Side-chain substitutions in a nanobody against a Sel1 repeat protein

The site on this Sel1 repeat family protein, from the PVC group of bacteria, poses a problem of mixed chemistry. Its helices and loops expose acidic and other polar groups beside aromatic and aliphatic ones, so a binder has to cover nonpolar surface without stranding charges away from water. The binder is a 115-residue nanobody, examined as a ranked series of candidates, each made from the running best and compared with it. All structures and outcomes are computed, not measured.

Target sequence: MGARESELTKLRKRAEAGDASTQYQLGCMYYEGQGVERDYAEALKWYRLAAAQGHNSGLCDVGYCYRNGHGVEQDYAKAIPYYQQAADQGCPTGAFWLAYAYEYGQGVKKDIKKAKHWYQIARSRGDDDAAAALQRLGDE

Starting nanobody: QLQLVESGGGLVQAGGSMRLSCAASYNFRILWMGWHRQAPGKQRELVAKILEDFTNYADSVKGRFTISRDNTKNTVYLQMNSLKVEDTAVYYCAASLRLGSSTYWGQGTQVTVSS

The two are predicted to dock like this:
Amino acid sequence: MGARESELTKLRKRAEAGDASTQYQLGCMYYEGQGVERDYAEALKWYRLAAAQGHNSGLCDVGYCYRNGHGVEQDYAKAIPYYQQAADQGCPTGAFWLAYAYEYGQGVKKDIKKAKHWYQIARSRGDDDAAAALQRLGDE
Amino acid sequence: QLQLVESGGGLVQAGGSMRLSCAASYNFRILWMGWHRQAPGKQRELVAKILEDFTNYADSVKGRFTISRDNTKNTVYLQMNSLKVEDTAVYYCAASLRLGSSTYWGQGTQVTVSS
Repeated sequence: MGARESELTKLRKRAEAGDASTQYQLGCMYYEGQGVERDYAEALKWYRLAAAQGHNSGLCDVGYCYRNGHGVEQDYAKAIPYYQQAADQGCPTGAFWLAYAYEYGQGVKKDIKKAKHWYQIARSRGDDDAAAALQRLGDE
Repeated sequence: QLQLVESGGGLVQAGGSMRLSCAASYNFRILWMGWHRQAPGKQRELVAKILEDFTNYADSVKGRFTISRDNTKNTVYLQMNSLKVEDTAVYYCAASLRLGSSTYWGQGTQVTVSS
């Protein structure tokens, strides 16, 4: 209990000092309610700080928050640039969610060709969720 | 294809210790990894989960089990101390790649604690 609270205080200080990985970690803790009470708005605050530094998982999770209205008003279109940047930086998660957005027309015009393109990129990086999506779409 | 490969397990006397490990074939960041178990006639239940450096444990194992993670190898470990007969179960490695992802499961490894 006291040791866990001391760890949280230490993590917060590192995150406030600008460490992107720690900012992302705090975001995850608040998003999941791990070691703290769940708070989507607080999670998004930390994810945005990590994303502003180009952190791949931070970018993806800001996008996910917009996609689902977690800590912010739901907005598919606002998620897209975050996914796009992560995907351009080589992140399979960014490529996966960008593909998903094209598959279902979420924040972009529905476009199965573009969906398959981005799923193929995520799959080539070992992403089994993308592989399953390509199977569902009749990958040929 | 993502694979979760467990190692460890087997037979141990009550009061003993055992270490399980699980390696993921995925070369990118995994959101969380953990362990679940299923005792005979029971539902699969969470044992321990690690997200970055933060751990979460079932109440029944707190203070006895320790989960840790080697981020460079996407490998998770479960150190099980002070084992009880009630810890007997098939232990499954679990992982989630990202928010909104399905949970991926290993094939499971049997842990049997004899009195």

Numbering runs sequentially along each chain and follows no antibody scheme. In the starting model, the binder's CDR2 residues L51, E52 and F54 lie against target Y24, Q25, C28, M29 and Q34. In CDR3, R98 reaches the region around target W97 and D127, while L99 lies by target Y64. The binder's N-terminus, CDR1 residues Y26 and F28, and CDR3 residues S101 and Y104 line the target stretch from R125 to D129. Mutations always refer to the binder.

The first candidate combines L31R in CDR1 with F54W in CDR2, and its predicted binding is stronger than that of the starting design. L31 only grazes target Y24, C28 and E32, whereas arginine forms a salt bridge with E32. Tryptophan keeps the phenylalanine's contacts with target M29 and Q34, and its larger ring extends to R4 and G35. Charge pairing and broader coverage may both contribute, but their shares cannot be separated. Both mutations are carried forward.

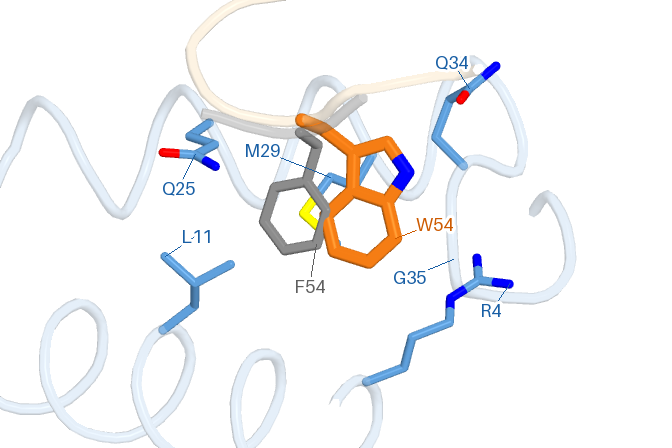
F54W is shown with target R4, L11, Q25, M29, Q34 and G35, with the old side chain gray, the new one orange and target residues blue. Only one of the repeated predictions is pictured each time, with dashes for its possible hydrogen bonds; the text follows the consensus of the predictions, so the two can differ.

Incorporating R31L in CDR1 and S101P in CDR3 is predicted to reduce affinity sharply. The mutations remove the side chains that pair with target E32 and hydrogen-bond to target D129, and the nanobody can no longer be placed reliably. Proline also restricts the backbone and may distort CDR3, although neither mutation is tested alone.

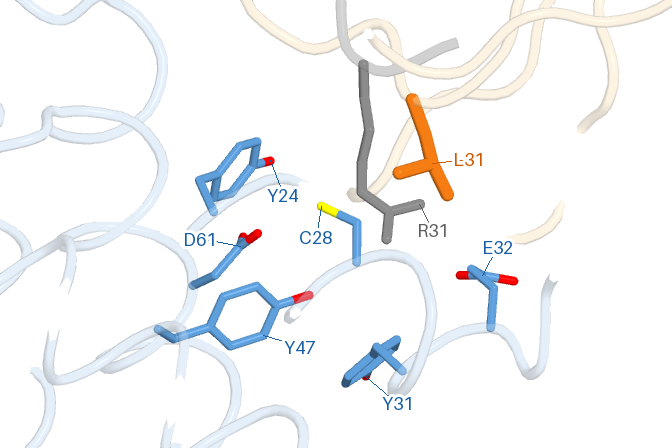
R31L is shown with target Y24, C28, Y31, E32, Y47 and D61.

What is modeled next is N56Y in CDR2, and it appears to impair binding. Asparagine and tyrosine alike only brush target Q34, so the ring adds bulk without new packing. Elsewhere, binder S101 loses its hydrogen bond to target D129, but the local contacts do not explain the decline.

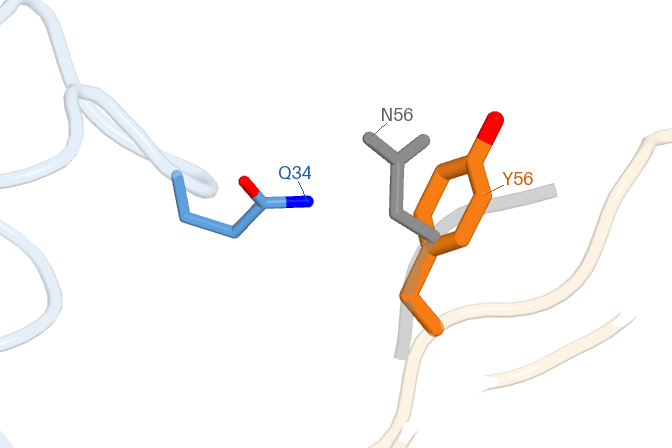
N56Y is shown with target Q34.

The pairing of Y26H in CDR1 with Y104W in CDR3 seems to hurt predicted binding badly. Position 26 trades packing against target G126 for packing and a hydrogen bond with D128. W104 also rests on target D128, but lacks the tyrosine's hydrogen bonds to the side chain and backbone of D129. New contacts elsewhere, including a salt bridge from binder K49 to target E32, do not compensate, and the loss cannot be assigned to either mutation.

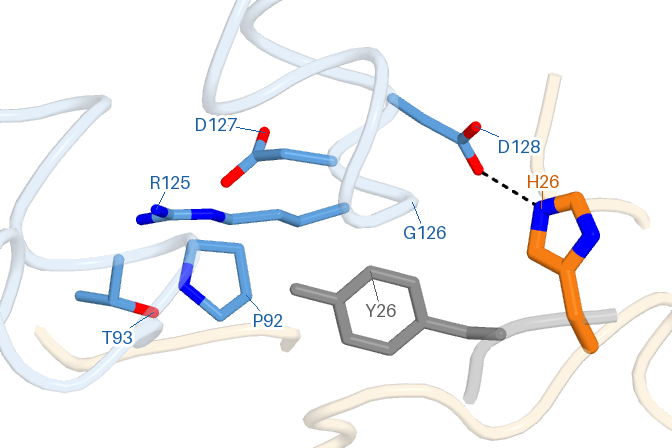
Y26H is shown with target P92, T93, R125, G126, D127 and D128.

Consider D53G in CDR2, which improves computed binding. Neither residue makes more than marginal contact with target Q25, but the neighbors gain: binder E52 adds a backbone hydrogen bond to Q25, and binder W54 reaches target E7. Glycine plausibly lets the loop settle closer, and removing a carboxylate near an acidic target may also help. D53G joins the running best.

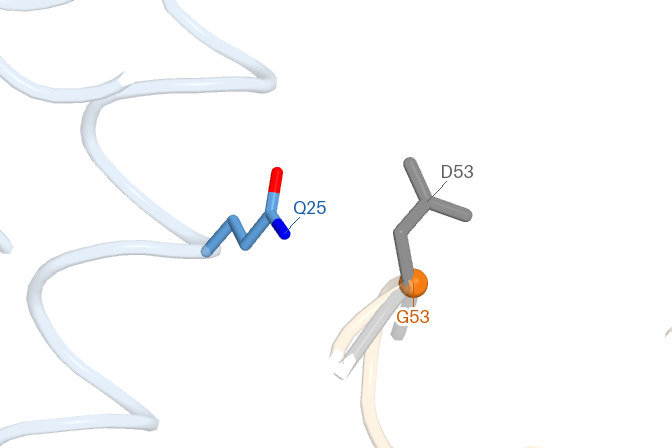
D53G is shown with target Q25.

L99N in CDR3 is predicted to be highly unfavorable for binding. Leucine packs against target Y31, D61 and Y64, whereas asparagine merely skims Y24 and T93, with the nanobody in a different pose. The side chains are similar in size, which suggests that the tyrosine rings need a nonpolar partner that an amide cannot supply.

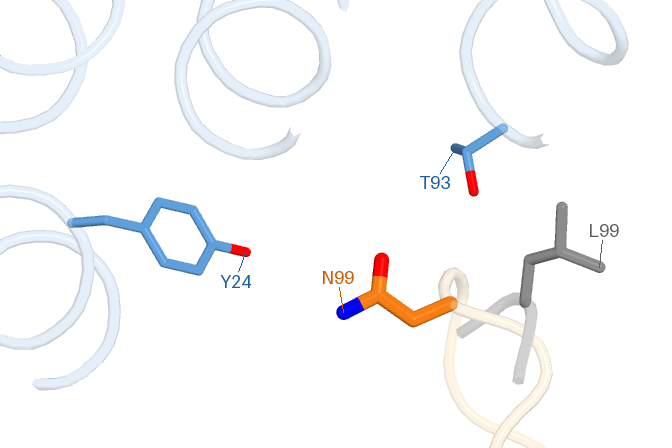
L99N is shown with target Y24 and T93, with the old binder laid onto the new pose.

The variant assessed next is Y104N in CDR3, and its modeled binding is on par with that of the running best. Tyrosine rests against target D128 and hydrogen-bonds to D129, while asparagine holds no persistent contact. The contacts do not account for this tolerance, though water may readily replace such bonds. The running best keeps Y104.

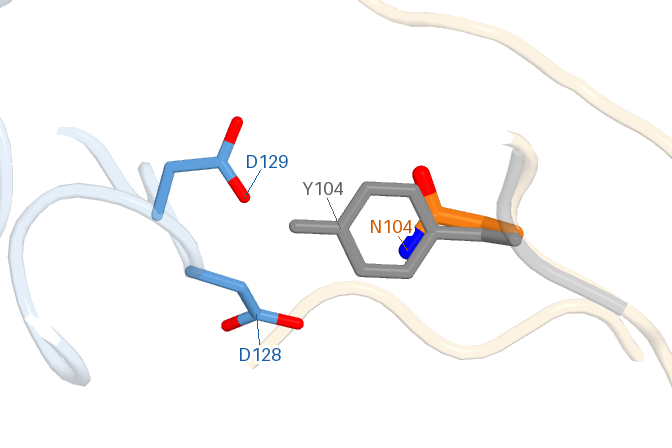
Y104N is shown with target D128 and D129.

Introducing R29T in CDR1 together with L99S in CDR3 is expected to lower affinity greatly. R29 lies only at the fringe of target S21, H55 and S57, while L99 provides the packing against target Y31, D61 and Y64. No dependable arrangement of the complex emerges for the variant. Another polar replacement for leucine is the likelier cause, given L99N, but a contribution from R29T cannot be excluded.

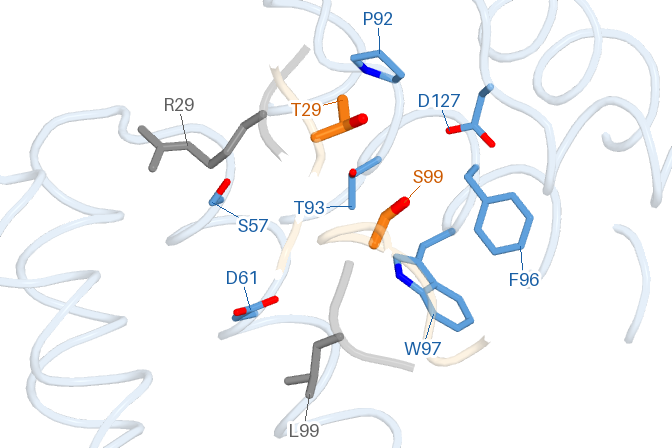
L99S and R29T are shown with target S57, D61, P92, T93, F96, W97 and D127, with the variant laid onto the earlier design's pose.

The mutation modeled in this case is E52N in CDR2, and it appears to weaken binding. Asparagine retains both the packing against target Y24 and Q25 and the backbone hydrogen bond to Q25. However, binder W54 loses contact with target R4, so the shorter side chain may act indirectly by changing how the loop sits. E52 is retained.

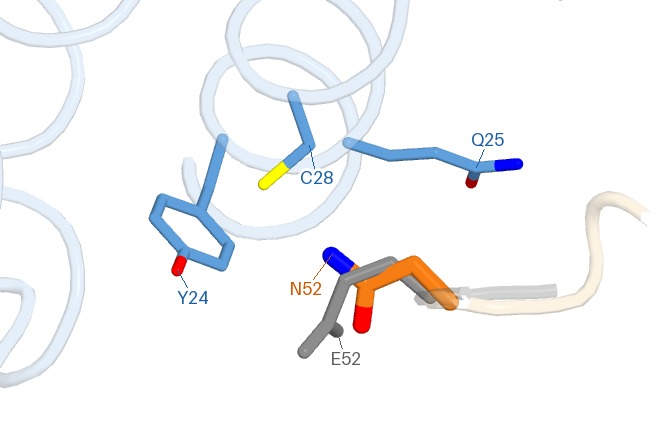
E52N is shown with target Y24, Q25 and C28.

The F28K change in CDR1 seems to do little to predicted binding. Phenylalanine lies against target P92 and R125, whereas lysine scarcely reaches the like-charged R125. Binder R98 loses its hydrogen bond to target T93, and binder Y104 its packing against D128. Meanwhile, binder T55 gains a hydrogen bond to target R4, and binder N56 meets Q34. These shifts may offset one another, and F28 stays.

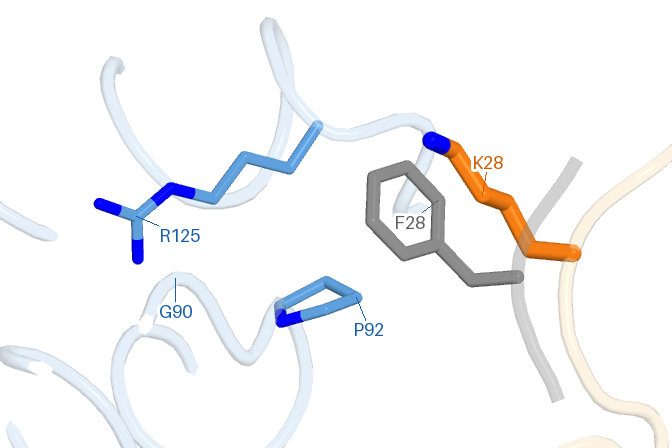
F28K is shown with target G90, P92 and R125.

Consider S101G in CDR3, which strengthens binding in the model. The serine's hydrogen bond to target D129 disappears, and glycine hardly contacts that residue. Instead, binder S102 bonds to D129 and binder L97 settles against target D127. As at position 53, backbone freedom probably allows neighboring residues to fit better. S101G is carried forward.

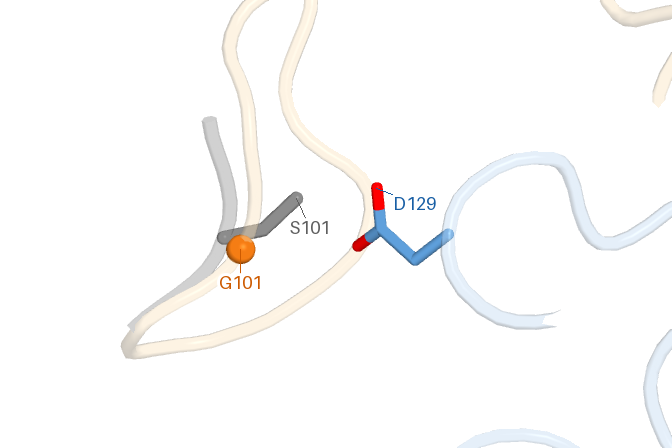
S101G is shown with target D129.

R98G in CDR3 is computed to be very unfavorable for binding. Arginine lies along target T93, F96 and W97, hydrogen-bonds to T93 and forms salt bridges with D127 and D129. Its long chain and cationic tip appear well matched to an aromatic surface bordered by carboxylates. Glycine offers neither feature, and the model finds no trustworthy placement for the binder.

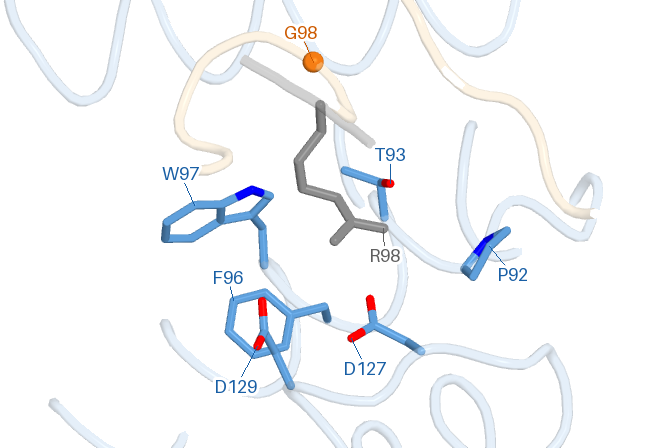
R98G is shown with target P92, T93, F96, W97, D127 and D129.

The next candidate carries L51F in CDR2 and R98N in CDR3, and its predicted binding is far weaker than that of the running best. L51 contacts target C28 and E32, while phenylalanine keeps only C28. N98 hydrogen-bonds to target S57 and T93 and touches C60 and T93, but the aromatic packing and salt bridges of arginine are gone. The nanobody shifts, so that its R31 and L99 gain polar contacts with target D61 while its L2 and Y26 leave target D128 and G126. Loss of the arginine probably dominates, in keeping with R98G, although L51F is not tested alone.

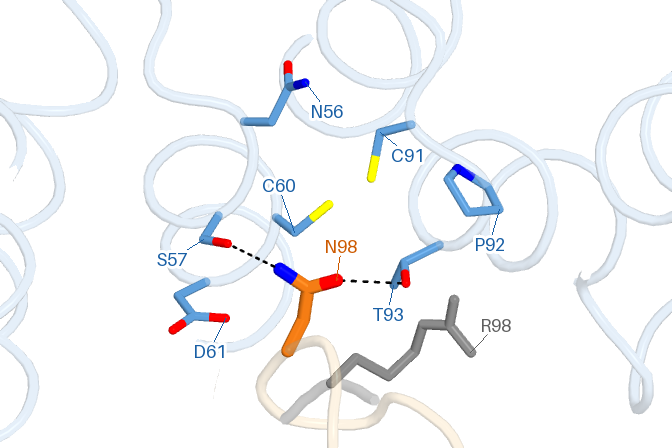
R98N is shown with target N56, S57, C60, D61, C91, P92 and T93.

Incorporating E52H in CDR2 and R98H in CDR3 is predicted to reduce affinity severely. With no reliable pose, there is no evidence that histidine can replace E52 against target Y24 and Q25, or R98 in its aromatic and acidic site. Histidine is shorter than arginine and mostly uncharged at neutral pH, so it is unlikely to sustain the salt bridges to target D127 and D129. E52H may add to the loss.

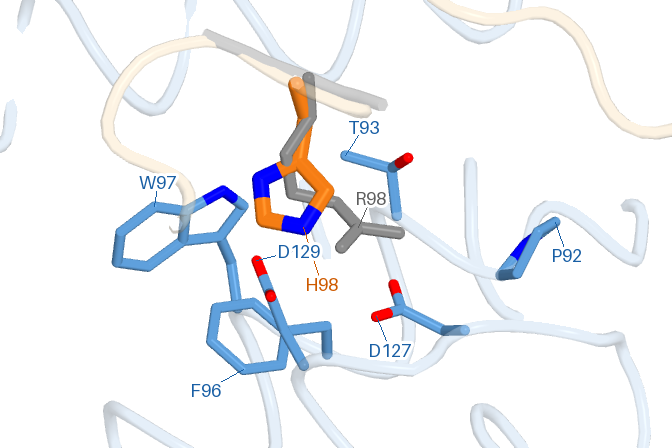
R98H is shown with target P92, T93, F96, W97, D127 and D129.

Modeled here is F28I in CDR1, which appears to leave binding essentially unaffected. Packing moves from target P92 and R125 to G126 and D127, while binder Y26 loses its contact with G126. One modest patch seems to be exchanged for another, and the running best is unchanged.

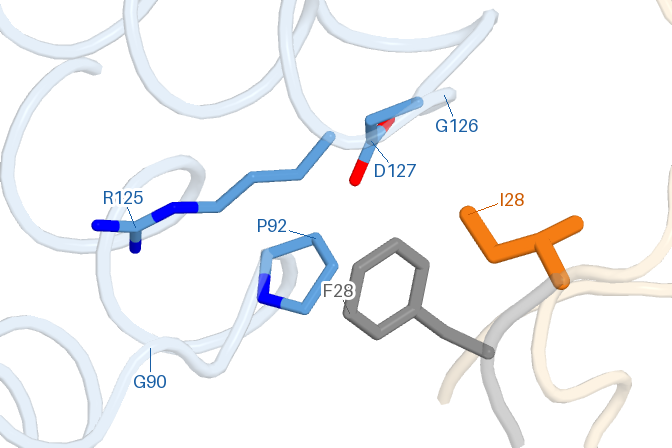
F28I is shown with target G90, P92, R125, G126 and D127.

The best design overall carries L31R, D53G, F54W and S101G. It is predicted to bind far better than the starting nanobody, and its interface is modeled with confidence.

Final nanobody: QLQLVESGGGLVQAGGSMRLSCAASYNFRIRWMGWHRQAPGKQRELVAKILEGWTNYADSVKGRFTISRDNTKNTVYLQMNSLKVEDTAVYYCAASLRLGGSTYWGQGTQVTVSS

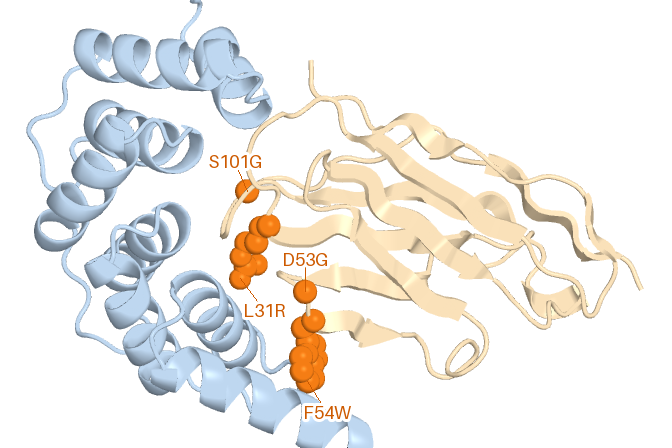
The whole final complex is shown with the target pale blue, the binder pale orange and the side chains that differ from the start as orange spheres.

Against this target, the predictions favor a binder anchored through CDR3. Position 98 calls for arginine, which spans target F96 and W97 and pairs with D127 and D129, and position 99 for a nonpolar side chain such as leucine against target Y31 and Y64. They also favor, as a pair, a cationic R31 opposite target E32 and a broad aromatic W54 over the patch around target M29 and Q34. Glycine is preferred to the starting residues at binder positions 53 and 101, apparently because it lets neighbors engage, while positions 28 and 104 tolerate the single substitutions tried. The chief things to avoid are replacing R98 and making position 99 polar. The predictions also disfavor asparagine at 52, tyrosine at 56, and the combinations of R31L with S101P and Y26H with Y104W.